# Fitting a nanobody to a bacterial nucleotidyl transferase domain

A lysine on a loop, beside a cluster of hydrophobic side chains, marks this site on the target, a bacterial polymerase nucleotidyl transferase domain-containing protein.

Target sequence: MGISSIEDIAAYLKNNKRFFYERFGVTRMGIFGSFVREDQTSSSDIDMVVEMEKNRKNIHSFLEMKRLLEKELARKIDMGFEHSLKPIVREKIKGKIFYV

Starting nanobody: QVQLVESGGGLVQPGGSLRLSCAASGFSLSSDDVLQMGWFRQAPGQGLEAVAAIDGDGDNTYYADSVKGRFTISRDNSKNTLYLQMNSLRAEDTAVYYCAALASLDGDSALPRIYWGQGTLVTVSS

The interfaces are computer models, and every effect on binding is predicted from them, not measured. Numbering runs sequentially along each chain, following no antibody scheme. Each candidate makes one replacement in the baseline, the best binder so far.

## D108W

Binder Asp108, in CDR3, rests against target Ile88. Is D108W an upgrade over the baseline?

Prediction: No, it is a downgrade. The candidate has no reliable bound pose, perhaps because tryptophan adds bulk and removes a negative charge near target Lys86.

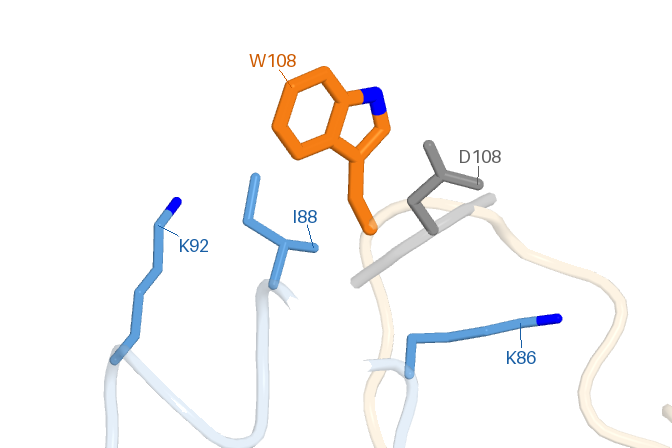
D108W near target Lys86, Ile88 and Lys92, with the old side chain gray, the new orange and target residues blue. Here and below, any dashes link polar atoms that lie close in one sampled model; the text follows the consensus of the predictions, so the two can differ.

## L111K

Binder Leu111, in CDR3, lies against target Asp78. How does L111K alter recognition of the target?

Prediction: Recognition worsens. Lysine could in principle pair with the aspartate, but no convincing complex emerges, suggesting that this position needs hydrophobic packing.

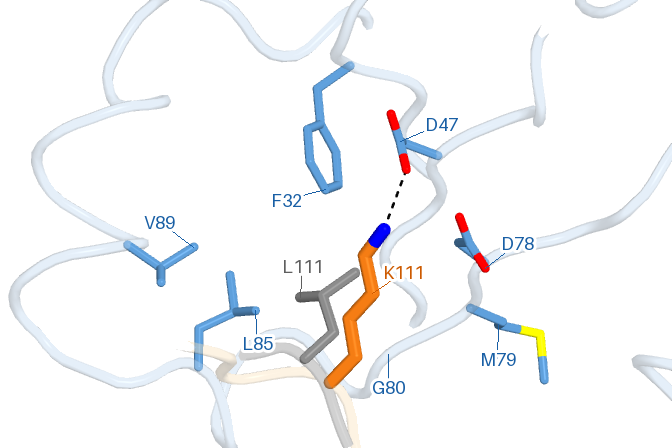
L111K near target Phe32, Asp47 and Asp78.

## A101Y

Binder Ala101, in CDR3, has no steady target contact. Is A101Y expected to increase affinity?

Prediction: No, a decrease is expected. The binder's placement becomes uncertain. Contacts offer no explanation, though a large ring might disturb the base of the loop.

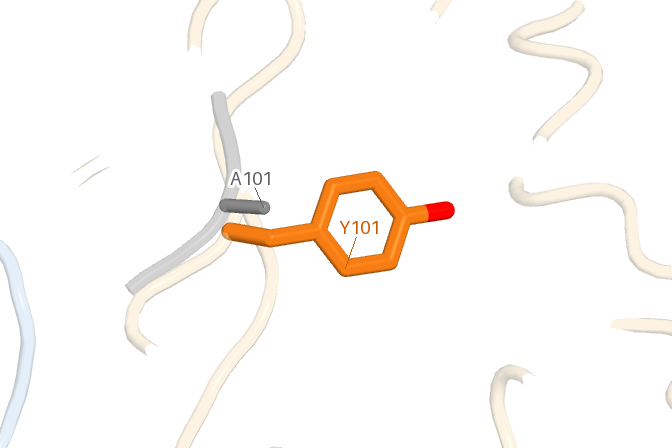
A101Y, with no target residue close enough to draw.

## L111I

Binder Leu111 touches target Asp78. True or false: its isomer, in L111I, would outperform the baseline.

Prediction: False, it would underperform, with no dependable pose. Isoleucine is just as hydrophobic but branches nearer the backbone, so shape probably matters too.

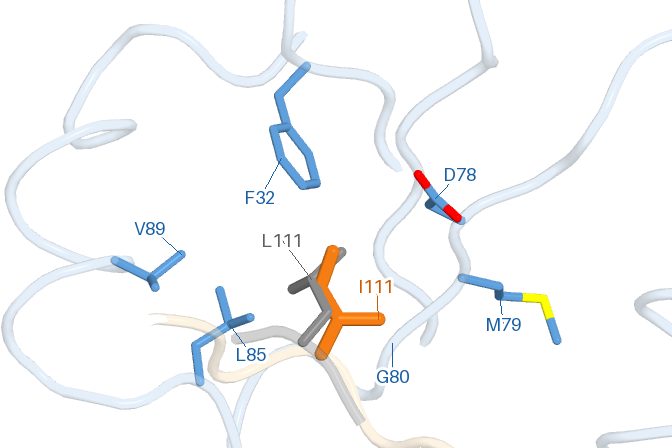
L111I near target Phe32, Asp78 and Met79.

## L102S

Binder Leu102, in CDR3, nestles against target Ile59 and Phe62. Is L102S an upgrade for binding?

Prediction: No, it is a step down. No clear binding mode appears, and small, polar serine probably leaves these hydrophobic side chains uncovered.

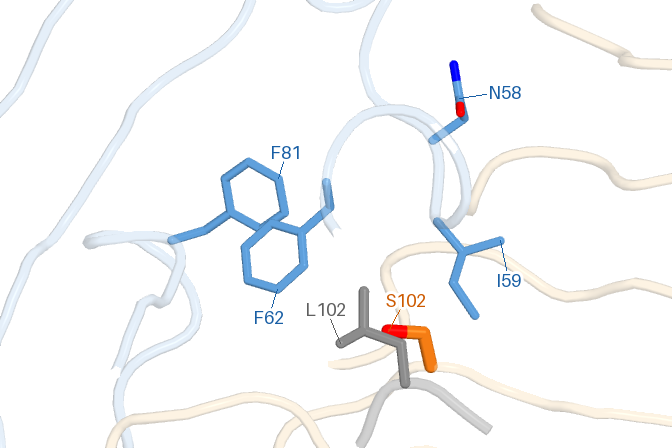
L102S near target Ile59, Phe62 and Phe81.

## D33E

Binder Asp33, in CDR1, forms a salt bridge with target Lys86. What does D33E do to recognition?

Prediction: Recognition worsens, and the complex cannot be modelled with confidence. The charge is preserved, so glutamate's extra length may be responsible.

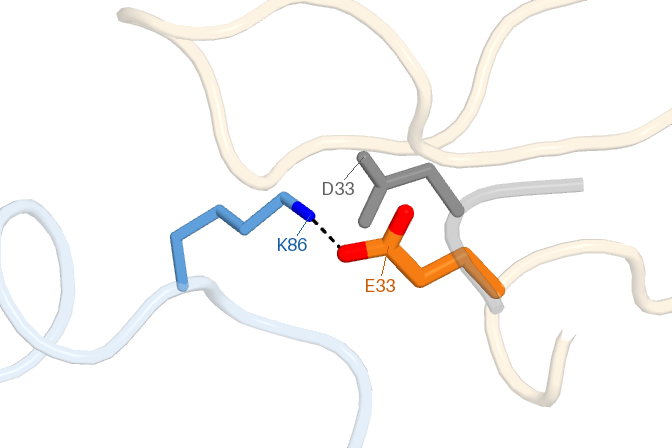
D33E beside target Lys86.

## D108Q

Binder Asp108 contacts target Ile88. Should D108Q be expected to raise affinity?

Prediction: No, affinity is expected to fall, and the pose is unsettled. Both glutamine and tryptophan remove the charge and add size, so a short acidic residue may suit this spot.

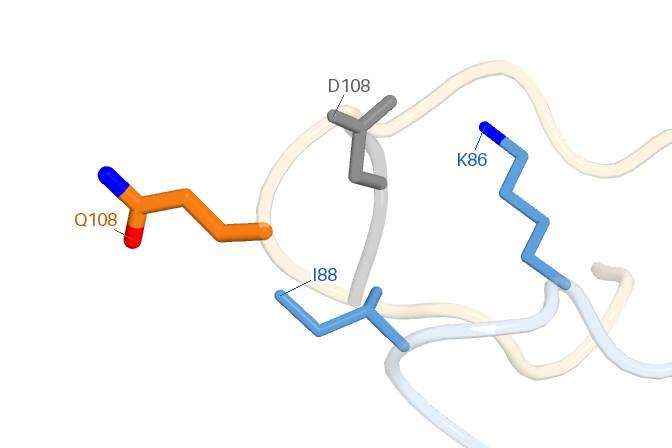
D108Q laid onto the earlier design's pose, near target Lys86 and Ile88.

## G56R

Binder Gly56, in CDR2, makes no lasting target contact. True or false: G56R would outperform the baseline.

Prediction: True, by a wide margin, and it becomes the baseline. Arg56 makes no lasting contact either, so its effect is presumably indirect. Binder Phe40 now meets target His60, the backbone of binder Ala52 hydrogen-bonds to that histidine, and binder Tyr62 reaches target Asn58. Binder Asp33 loses its salt bridge.

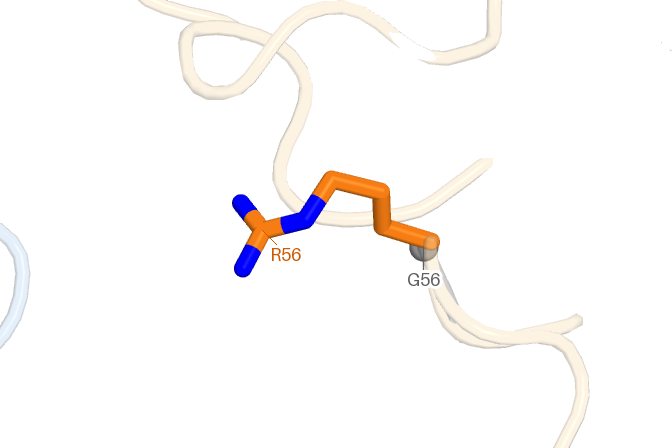
G56R, with no target residue near enough to show.

## L111N

In this baseline, binder Leu111 touches target Phe32 and Asp78. Is L111N an upgrade?

Prediction: No, it is a large downgrade, without a trustworthy pose. Asparagine's polar amide is probably a poor substitute for leucine against an aromatic ring.

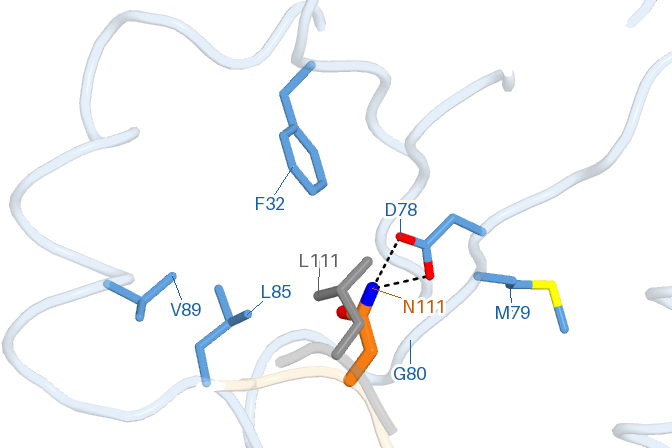
L111N near target Phe32, Asp78 and Leu85.

## A53K

Binder Ala53, in CDR2, only grazes target Ile59 and His60. How does A53K change recognition?

Prediction: Recognition worsens sharply. No credible arrangement is found, possibly because a long, charged side chain cannot fit where a methyl group sits.

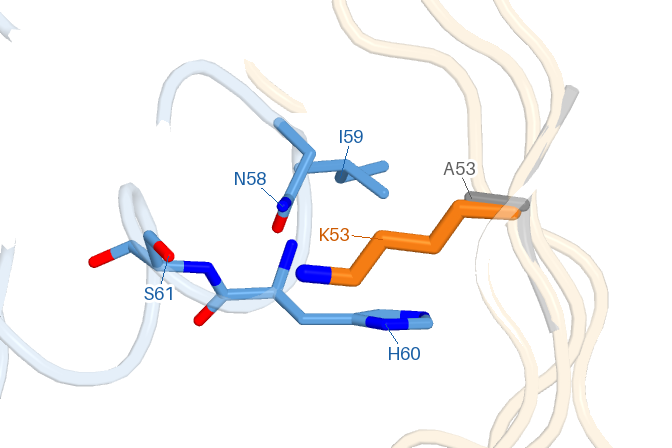
A53K superimposed on the earlier design's pose, near target Ile59 and His60.

## G38F

Binder Gly38, in CDR1, lightly brushes target Ile59. Is G38F expected to increase affinity?

Prediction: No, a large decrease is expected, and the docking is uncertain. Phenylalanine suits isoleucine chemically, but there may be no room for its ring.

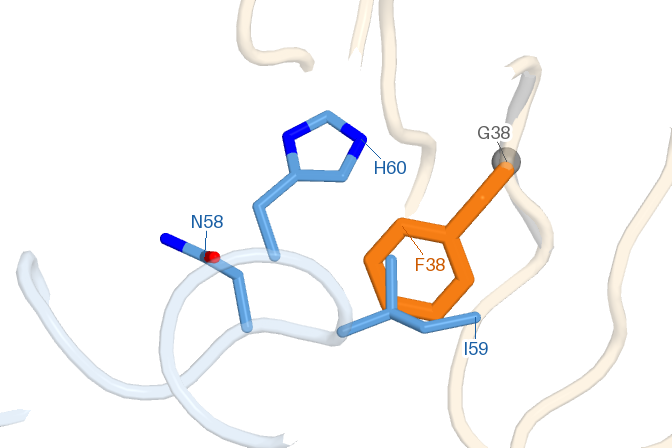
G38F laid onto the earlier design's pose, near target Asn58, Ile59 and His60.

## S104I

Binder Ser104, in CDR3, lies against target Lys86 and hydrogen-bonds to it through the serine backbone. True or false: S104I would beat the baseline.

Prediction: False, it would fall far behind. Ile104 merely skims target Ser84, and binder Gly107 loses its own backbone bond to the lysine. Binder Ala110 gains contact with target Val89, apparently too little compensation.

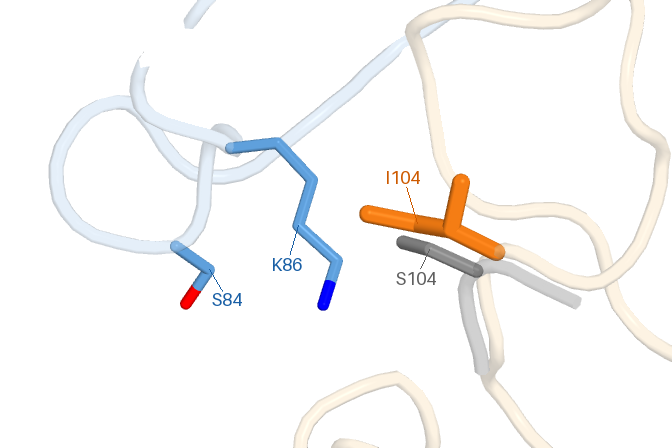
S104I near target Ser84 and Lys86.

## S104V

Valine adds less bulk than isoleucine where binder Ser104 holds target Lys86. Is S104V an upgrade over the baseline?

Prediction: No, it is a steep downgrade. Val104 still touches the lysine, while binder Ala110 and Pro112 gain target Val89 and Phe62, respectively. However, the backbone bonds from binder positions 104 and 107 disappear again, suggesting that branched side chains distort this loop.

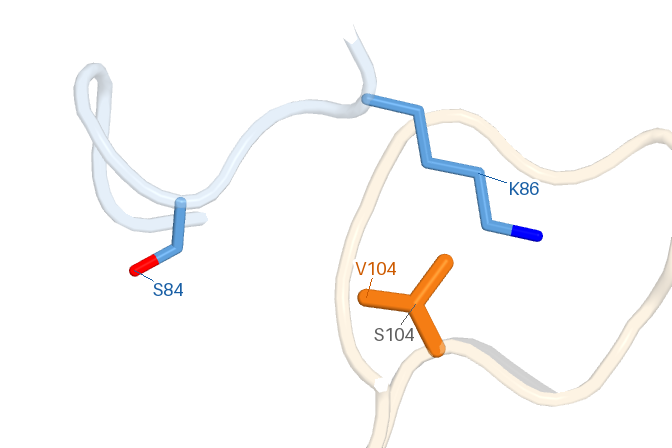
S104V near target Ser84 and Lys86.

## Q36D

Binder Gln36, in CDR1, contacts target Asn58 and Ile59 and hydrogen-bonds to the latter's backbone. How does Q36D alter recognition?

Prediction: Recognition improves, and Q36D joins G56R in the baseline. Asp36 keeps those interactions, and its short carboxylate may accept the hydrogen bond more favorably. Binder Tyr62 shifts from target Asn58 to His60, while binder Asp33 and Pro112 settle against target Lys86 and Phe62, respectively.

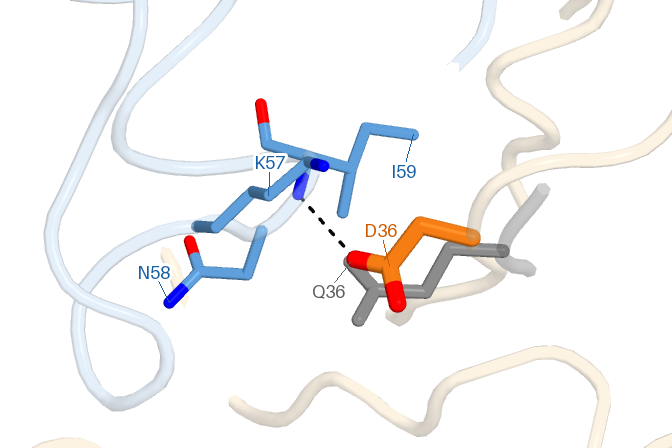
Q36D near target Lys57, Asn58 and Ile59.

## D55N

Binder Asp55, in CDR2, has no consistent target partner. Is D55N expected to increase affinity?

Prediction: Yes, an increase is expected, and the replacement is carried forward. The new asparagine also lacks a partner, but binder Asn60 gains a hydrogen bond to the backbone of target Lys54, while binder Trp39 loses a backbone bond to target His60. Removing the charge may let CDR2 settle differently.

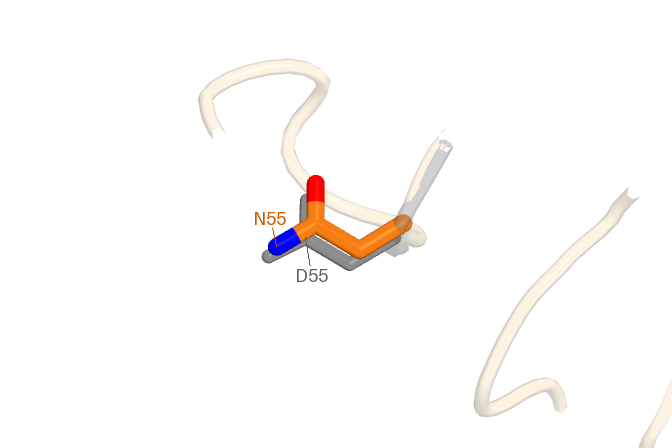
D55N, with no target residue within drawing range.

## L111I revisited

Binder Leu111 still touches target Asp78. True or false: L111I would outperform the current baseline.

Prediction: False, it would underperform badly. Ile111 contacts target Asp78 and Met79, and binder Trp39 regains its bond. Yet binder Ser104 stops packing against target Lys86, binder Gly107 loses its bond there, and binder Asp108 leaves target Ile88. The altered branching probably displaces this stretch of CDR3.

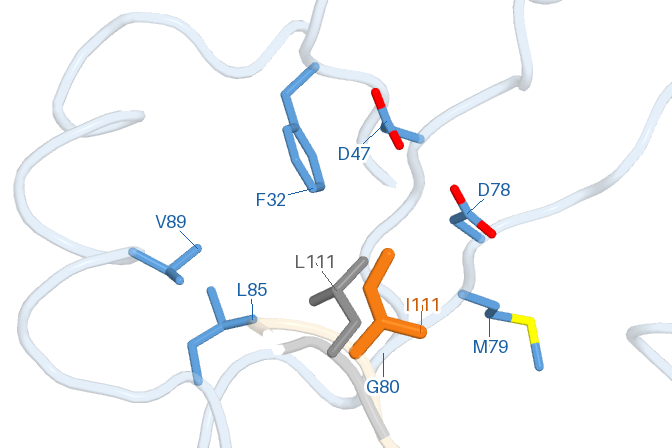
L111I near target Asp78, Met79 and Gly80.

## L102H

Binder Leu102 now sits among target Ile59, Phe62 and Phe81. Is L102H an upgrade?

Prediction: No, it is a major downgrade. His102 keeps the same neighbors, and binder Asp108 gains a salt bridge to target Lys86. However, binder Pro112 leaves target Phe62 and Gly80, and binder Asn60 loses its hydrogen bond. A polar ring probably fits this hydrophobic patch poorly.

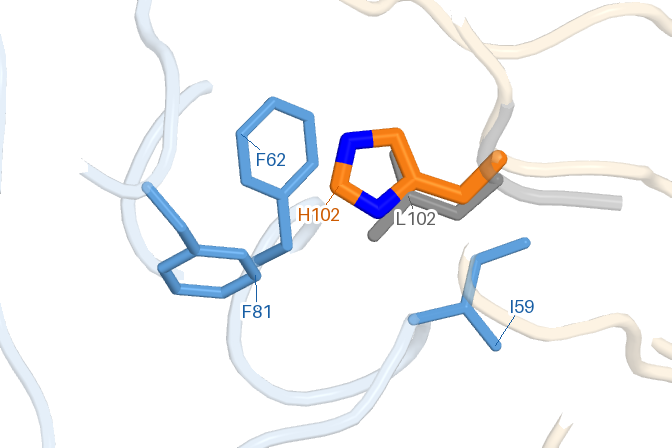
L102H near target Ile59, Phe62 and Phe81.

## P112Y

Binder Pro112, in CDR3, rests on target Phe62 and Gly80. How does P112Y affect recognition?

Prediction: Recognition becomes much worse. Tyr112 meets target Phe81 and Ser84 instead. Despite new packing elsewhere, binder Ala52 and Asn60 lose their hydrogen bonds, suggesting that exchanging compact, rigid proline for tyrosine shifts the whole binder.

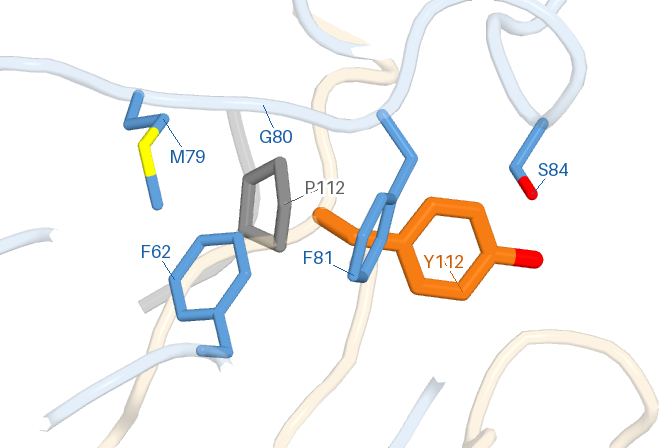
P112Y near target Phe62, Gly80, Phe81 and Ser84.

## L102Y

Binder Leu102 contacts target Ile59 and the rings of Phe62 and Phe81. Is L102Y expected to increase affinity?

Prediction: No, a large drop is expected, with no well-defined pose. Together with serine and histidine, tyrosine suggests that this patch prefers a medium-sized, nonpolar partner.

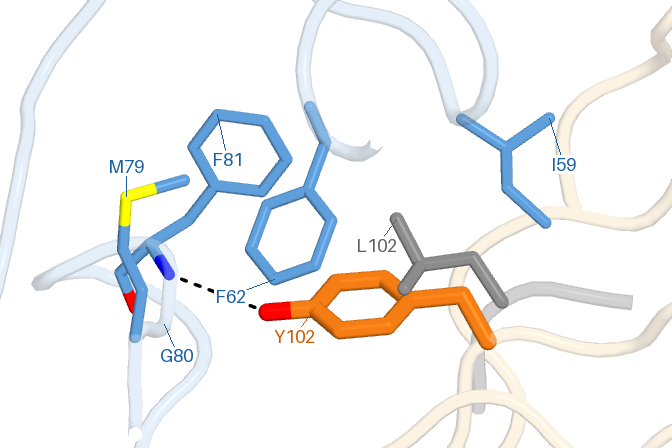
L102Y near target Ile59, Phe62 and Phe81.

## What this target wants from a binder

The best design carries G56R, Q36D and D55N. It has a confidently modelled interface and is predicted to bind far better than the starting nanobody.

Final sequence: QVQLVESGGGLVQPGGSLRLSCAASGFSLSSDDVLDMGWFRQAPGQGLEAVAAINRDGDNTYYADSVKGRFTISRDNSKNTLYLQMNSLRAEDTAVYYCAALASLDGDSALPRIYWGQGTLVTVSS

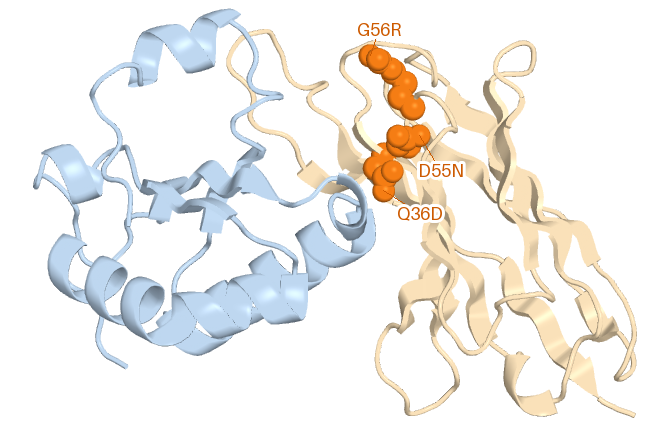
The final complex, target pale blue and binder pale orange, with side chains that differ from the start as orange spheres.

The predictions favor hydrophobic cover for target Ile59, Phe62, Leu63 and Phe81, supplied by binder Phe40, Leu102, Pro112, Ile114 and Trp116. Leucine at binder positions 102 and 111 and proline at 112 beat every alternative tried. Around target Lys86 and Ile88, they favor short residues: binder Asp33 for a salt bridge, present again in the final model, Ser104 and Gly107 for backbone hydrogen bonds, and Asp108 for packing.

The predicted gains come from binder Asp36 facing the backbone of target Ile59, and from binder Asn55 and Arg56, which seem to act indirectly. The models disfavor bulk at binder positions 38, 53 and 101, branching at 104, and polar replacements for Leu102 or Leu111. Extra contacts appear to be a poor trade when they disturb the fit of CDR3.